The target is the plasmid stabilization system protein ParE from an unclassified Flavobacterium.

Target sequence: MLKSVRWSSFASKDLSNLLDYLEAKWNKKVCLNFIEKLDHSIHQIQINPAQFPYFNASLQIRKCVITKHNSLFYRVTSTRIEILRLYDTRQNPNDFSF

Starting nanobody, numbered sequentially along its chain: QVQLVESGGGLVQAGGSLRLSCAASGSISSIFRMGWYRQAPGKQRDFLAVILSNGSTYYADSVKGRFTISRDNAKNTAYLQMNSLKVEDTAVYYCAAADSESLTISYWGQGTQVTVSS

Folding the sequences together gives this model.
């Protein structure tokens, strides 16, 4: 049985901002392609939550690359997968907050 | 638990129209997005359309201009209006939903058959 997924309010806002940005700069097709890749990445995390490497092992934060430019940052608990942030991987990692 | 039930499928002649419905029930608090997929025999399940809670809609190129997704939030129901149907639209059509906490597709309907005859 796959663990359930829960998005933090920060991560939900990250997604909304990204979709708005992609639609404004590009088009709906780019947004759709991102949504499809996001869904695939979440499913892969659910199949094997430990398959992606730690971004920060002390905080138990793992990083799943969705596209060249965007990654999911998540934590696995006993009951669920918590999506903490959705960040542009070109940003300085020192600027990430969780 | 959320349950999705599709309806409105059937047999239709090419060039015709059908309207599919997907009613969500159960432990629904808020549905973030609802979408439609289809699967023809021997093929993978294909994305068709999705509508987000803010009203934004996205369509696969294969159905753009012919299909329209909409939703009635009061009824927790999504609709797929399918116009100018072609024989290649023959498939089982599935509704899918993501709730506001998971934001990913977590619920699937059992499907409704659409058959387009020439």
């Amino acid at each position: 049985m796959l663990k359930s997924v829960r998005w933090s309010s920060f991560a939900s806002k990250d997604l909304s901002n990204l979709l708005d940005y992609l639609e404004a700069k590009w088009n709906k097709k780019v947004c759709l392609n991102f949504i499809e890749k996001l869904d695939h990445s979440i499913h892969q995390i659910q199949i094997n939550p430990a398959q992606f490497p730690y971004f920060n092992a002390s905080l138990q934060i793992r990083k799943c690359v969705i596209t060249k430019h965007n990654s999911l940052f998540y934590r696995v608990t006993s009951t669920r997968i918590e999506i903490l942030r959705l960040y542009d991987t070109r940003q300085n990692p020192n600027d990430f907050s969780f | 638990q959320v349950q999705l039930v599709e309806s409105g499928g059937g047999l239709v002649q090419a060039g015709g129209s059908l309207r599919l419905s997907c009613a969500a029930s159960g432990s629904i608090s808020s549905i973030f997005r609802m979408g439609w997929y289809r699967q023809a025999p021997g093929k993978q399940r294909d994305f068709l359309a999705v509508i987000l809670s803010n009203g934004s809609t996205y369509y696969a190129d294969s159905v753009k201009g012919r299909f329209t997704i909409s939703r009635d939030n009061a009824k927790n129901t999504a609709y797929l209006q399918m116009n100018s149907l072609k024989v290649e639209d023959t498939a089982v059509y599935y509704c899918a939903a993501a709730d506001s906490e998971s934001l990913t597709i977590s619920y699937w309907g059992q499907g409704t058959q659409v058959t387009v005859s020439s």

All structures and binding outcomes here are computed predictions, and none has been measured.

The first trial is Glu101Met, in the binder's CDR3 loop, where Glu101 shares a backbone-to-backbone hydrogen bond with target Trp7. The mutation decreases predicted affinity. The variant cannot be placed reliably, so its contacts are unknown. Methionine has the same backbone groups, which suggests that the glutamate's charge or polarity also matters.

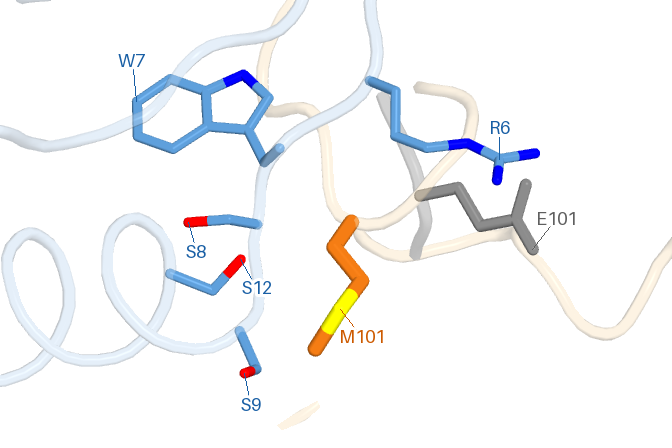
Glu101Met is shown near target Arg6, Trp7 and Ser12, with the old side chain gray, the new one orange and target residues blue. The close-ups each come from a single predicted structure, whose polar contacts are dashed; the discussion ignores those that don't recur across predictions.

Arg33His changes a CDR1 residue that forms a salt bridge with target Asp39. The variant's predicted affinity sinks far below that of the parent sequence, meaning the best design so far. No dependable complex emerges. Histidine is shorter than arginine and mostly neutral, so it probably cannot sustain the bridge.

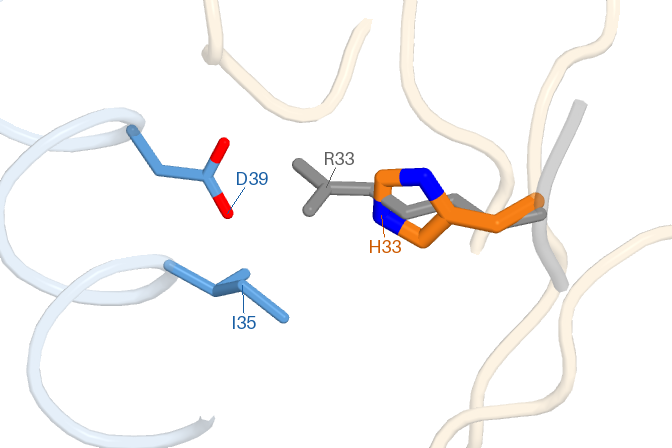
Arg33His is laid onto the earlier design's pose beside target Ile35 and Asp39.

Phe32Tyr/Ser56Lys alters CDR1 and CDR2 at positions with no consistent target contact. The pair is predicted to be highly beneficial for binding. Tyr32 grazes target Leu15 and Leu19, while Lys56 forms salt bridges with target Asp20 and Glu23. These acids lie about a helical turn apart, within reach of one long, positive side chain. The bridges are a plausible source of the gain, but the trial does not separate the mutations. Both enter the parent sequence.

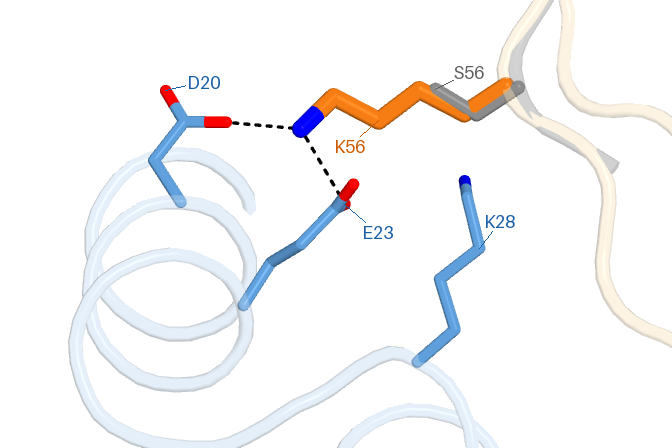
Ser56Lys is shown with target Asp20, Glu23 and Lys28.

Ser102Thr/Thr104Ala returns to CDR3. Ser102 rests against target Val5 and makes a backbone hydrogen bond with target Trp7, while Thr104 lies against target Ile42. Computed affinity is much lower than for the parent sequence. Yet these contacts all persist, and Ala104 also meets target Asp39, so the contacts do not explain the loss.

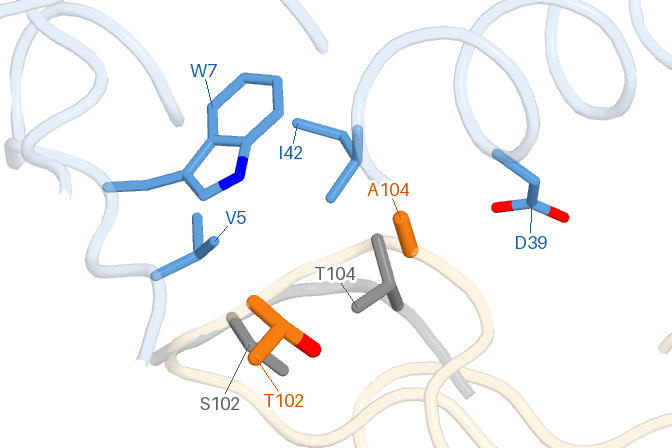
Ser102Thr/Thr104Ala is shown with target Val5, Trp7, Asp39 and Ile42.

Lys56Asp reverses the charge of the residue bridging target Asp20 and Glu23. It is a large loss for predicted binding. The variant's placement is uncertain, but an aspartate facing two acids would likely be repelled.

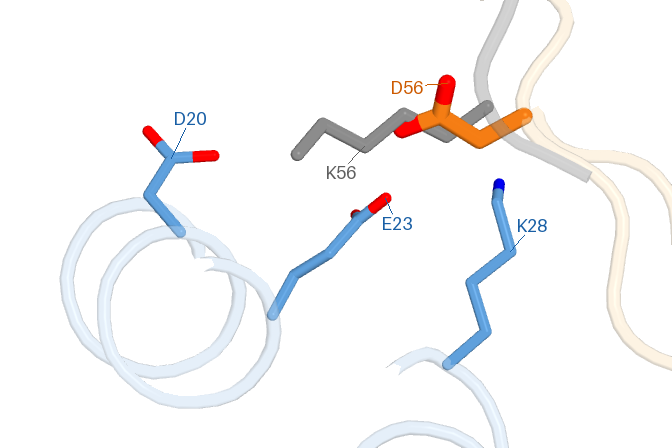
Lys56Asp is shown with target Asp20, Glu23 and Lys28.

Ser102Val replaces only the serine that contacts target Val5 and Trp7. The change decreases the binder's modelled affinity. Val102 still touches Val5, but the backbone hydrogen bond to Trp7 disappears. Valine branches close to the main chain and may nudge the loop out of alignment with the target strand.

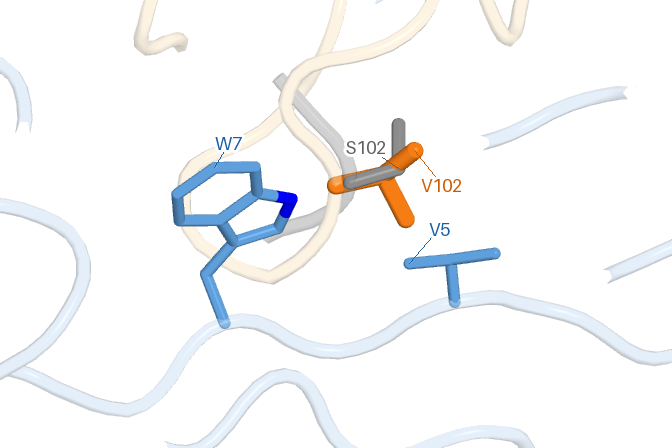
Ser102Val is shown with target Val5 and Trp7.

Tyr58Lys alters a CDR2 residue that nestles among Lys28, Cys31, Leu32 and Ile35 on a target helix. Expected affinity falls far below that of the parent sequence, and the binding arrangement is unresolved. A flexible, charged chain is probably a poor substitute for a broad ring on this largely nonpolar surface.

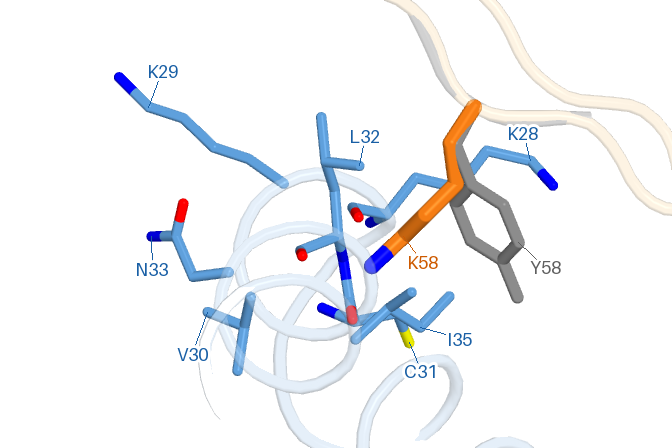
Tyr58Lys is laid onto the earlier design's pose near target Lys28, Cys31, Leu32 and Ile35.

Tyr32Ser shrinks the CDR1 residue that brushes target Leu15 and Leu19. The mutation is predicted to be very harmful to binding. Ser32 makes no lasting contact with the target. The ring may shield the leucines or support its own loop, so even a light contact can belong to an important residue.

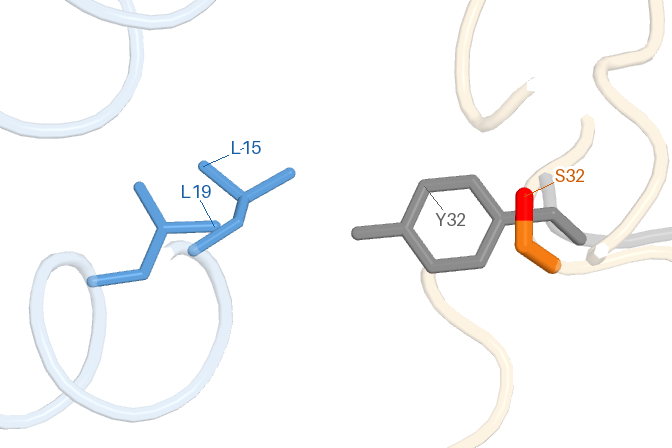
Tyr32Ser is shown with target Leu15 and Leu19.

Tyr58Asp puts a short acid in place of the ring lying against target Lys28, Cys31, Leu32 and Ile35. Relative to the parent sequence, predicted affinity is much lower. The model offers no trustworthy contacts. Any attraction to Lys28 seems insufficient to repay the lost hydrophobic packing.

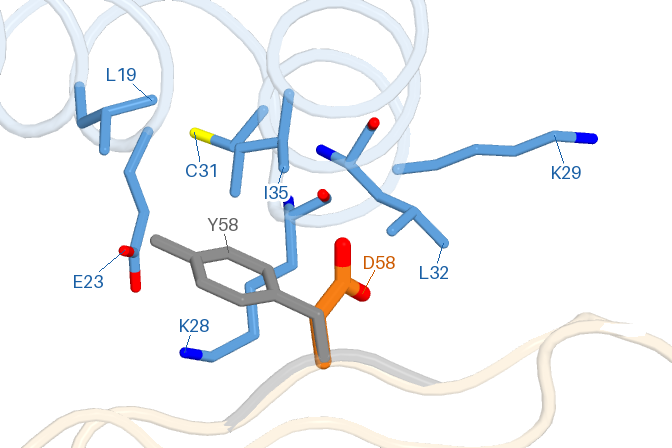
Tyr58Asp is laid onto the earlier design's pose near target Lys28, Cys31, Leu32 and Ile35.

Tyr58Glu replaces the same helix-facing ring with a longer acid. It is a large loss for computed binding, again without a reliable placement. Since both charge signs fare badly here, the likely common cause is exchanging an aromatic surface for a charge that is costly to bury.

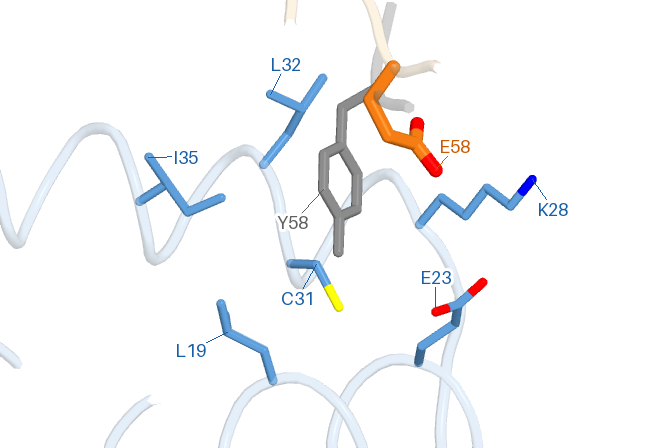
Tyr58Glu is shown with target Glu23, Lys28, Cys31, Leu32 and Ile35.

Leu103Phe enlarges a CDR3 residue that sits against target Trp7 and Ser12. The change reduces predicted affinity. Phe103 keeps the contact with Trp7 but loses Ser12, and binder Ser102 loses its contact with target Val5. The rigid ring may fit less well and displace the neighboring stretch of loop.

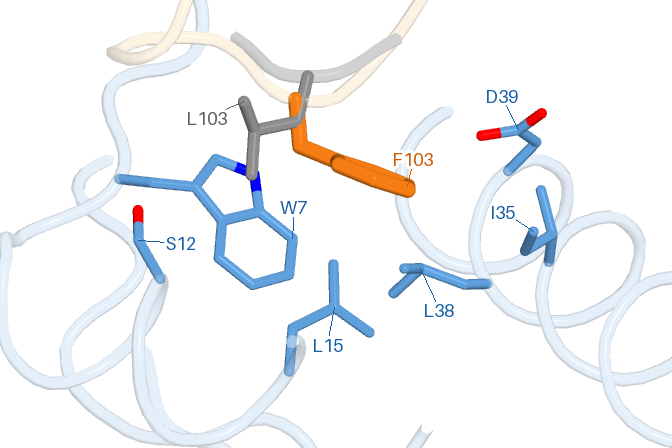
Leu103Phe is shown with target Trp7, Ser12, Leu15 and Leu38.

Tyr59Arg/Leu103Ala changes a CDR2 tyrosine that skims target Leu32, along with the leucine beside target Trp7 and Ser12. The variant's modelled affinity drops far below that of the parent sequence, and its position on the target is unclear. Alanine may leave a gap where leucine sat, but the arginine could also be responsible.

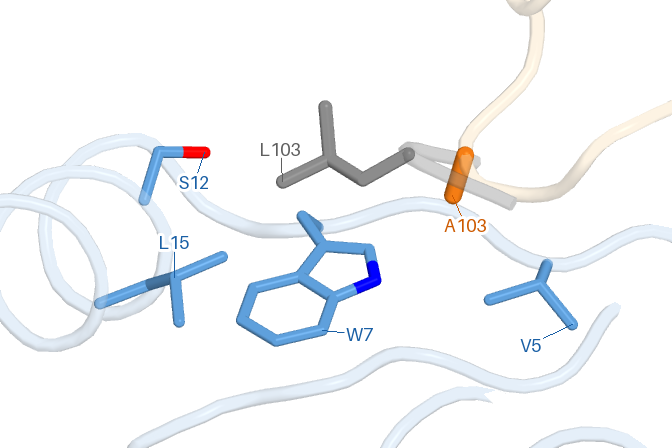
Leu103Ala is laid onto the earlier design's pose near target Val5, Trp7, Ser12 and Leu15.

Thr57Ile/Leu103Val changes that same leucine and CDR2 Thr57, which makes a backbone hydrogen bond with target Lys28. The pair is predicted to harm binding. Ile57 keeps the bond, and binder Thr104 gains contact with target Asp39. Val103, however, retains only target Trp7, and binder Ser102 loses target Val5. The resemblance to Leu103Phe suggests that leucine's shape matters, although Ile57 may contribute.

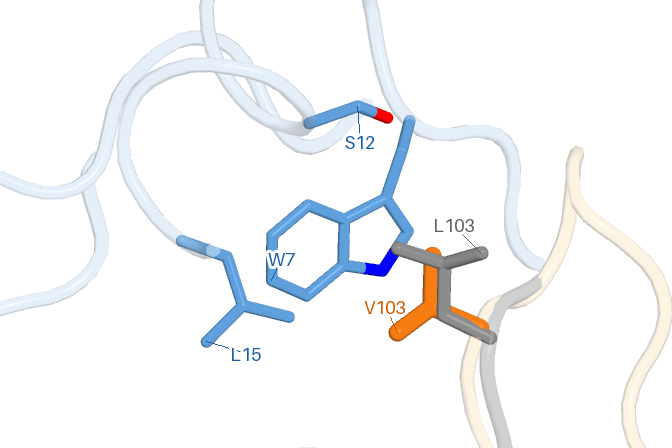
Leu103Val is shown with target Trp7, Ser12 and Leu15.

Arg33Asp substitutes an acid for the arginine paired with target Asp39. Against the parent sequence, expected affinity is much lower. No convincing complex is found. Like histidine, aspartate lacks arginine's reach and dependable positive charge, and it probably adds repulsion.

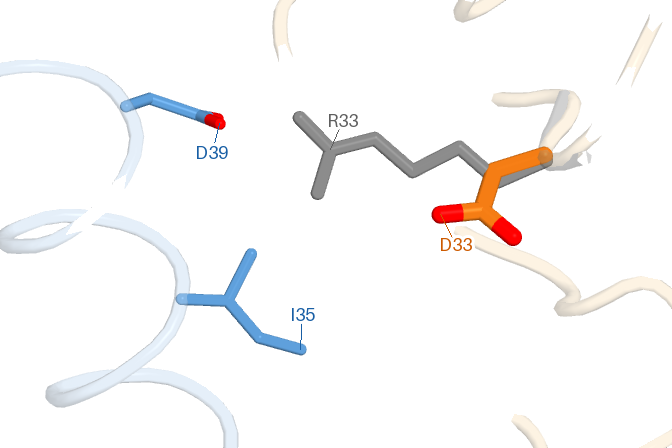
Arg33Asp is laid onto the earlier design's pose beside target Ile35 and Asp39.

Met34Trp enlarges a CDR1 residue with no persistent target contact. It is a gain for predicted binding and joins the parent sequence. Trp34 does not engage the target consistently either, so contacts leave the result unexplained. One possibility is that it steadies the loop carrying Tyr32 and Arg33.

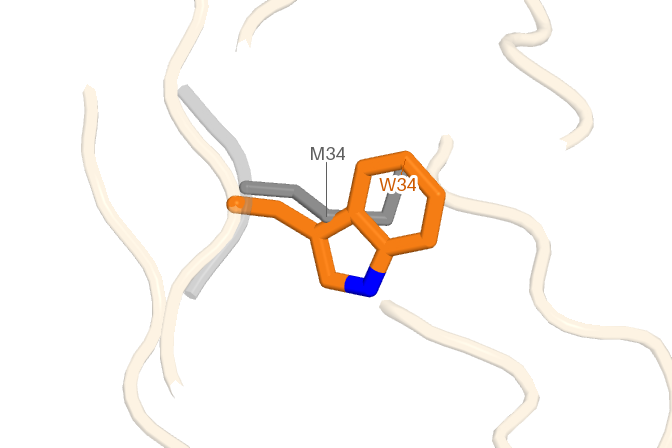
Met34Trp is shown with no target residue close enough to draw.

Ser102Tyr places a ring at the position that touches target Val5 and bonds to target Trp7. The mutation greatly decreases computed affinity. Tyr102 keeps the backbone hydrogen bond but loses Val5. Together with the valine result and the less decisive threonine double mutant, this suggests that a small side chain suits the position best.

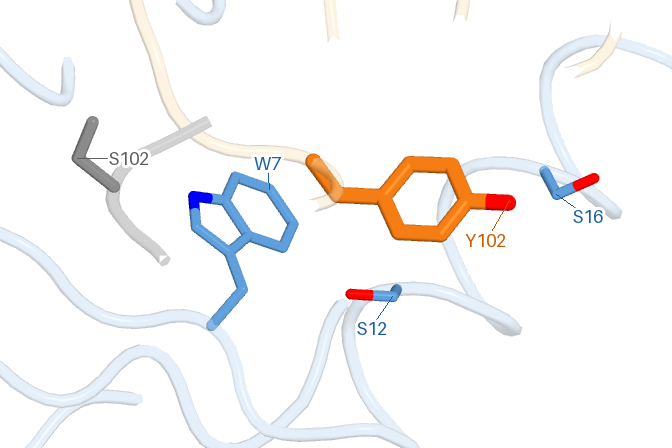
Ser102Tyr is shown near target Trp7, Ser12 and Ser16, with the old binder laid onto the new pose.

Ser106Gln lengthens a CDR3 residue that has no regular partner on the target. The variant's predicted affinity rises far above that of the parent sequence, and the mutation is kept. Gln106 hydrogen-bonds to target Gln46, probably because its amide spans a gap that serine cannot. Binder Arg33 also gains contact with target Ile35, and framework Phe47 with target Ile35 and Glu36, suggesting a closer fit along the helix.

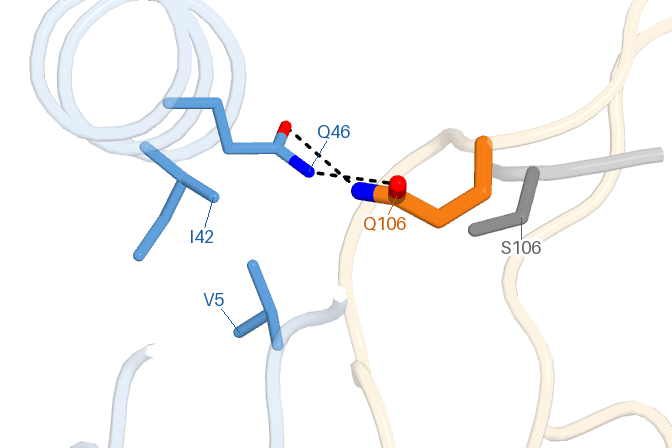
Ser106Gln is shown with target Val5, Ile42 and Gln46.

The best design overall carries Phe32Tyr/Met34Trp/Ser56Lys/Ser106Gln and is predicted to bind far better than the starting nanobody.

Final sequence: QVQLVESGGGLVQAGGSLRLSCAASGSISSIYRWGWYRQAPGKQRDFLAVILSNGKTYYADSVKGRFTISRDNAKNTAYLQMNSLKVEDTAVYYCAAADSESLTIQYWGQGTQVTVSS

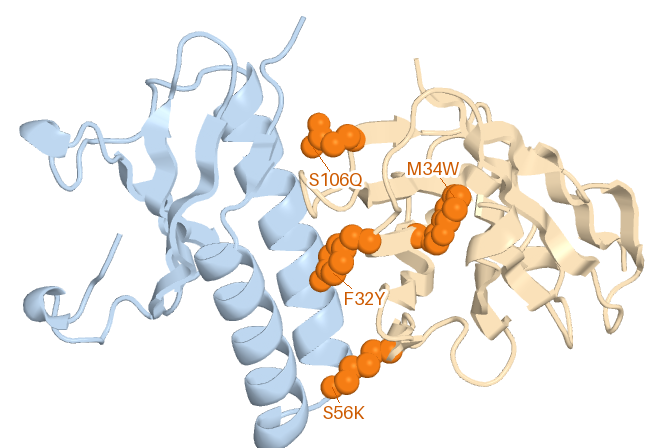
The final complex is shown with the target pale blue, the binder pale orange and side chains that differ from the start as orange spheres.

Against this target, the predictions favor long, positive side chains opposite its acids: binder Arg33 for target Asp39, and binder Lys56 for target Asp20 and Glu23. Binder Asp61 supplies the reverse pairing with target Lys29. The nonpolar helix face around target Leu32 and Ile35 favors an aromatic cover, provided by Tyr58 alongside Phe47. In the final model, Tyr58 also hydrogen-bonds to target Glu23.

In CDR3, the predictions favor Glu101 and a small Ser102 for backbone bonding to target Trp7, leucine at 103 to fit against target Trp7 and Ser12, and a glutamine at 106 that reaches target Gln46. In CDR1, they favor a ring at 32 and tryptophan at 34, whose benefit appears indirect. They argue against removing the positive charges at 33 and 56, placing either charge at 58, shrinking 32 to serine, enlarging 102, or reshaping 103.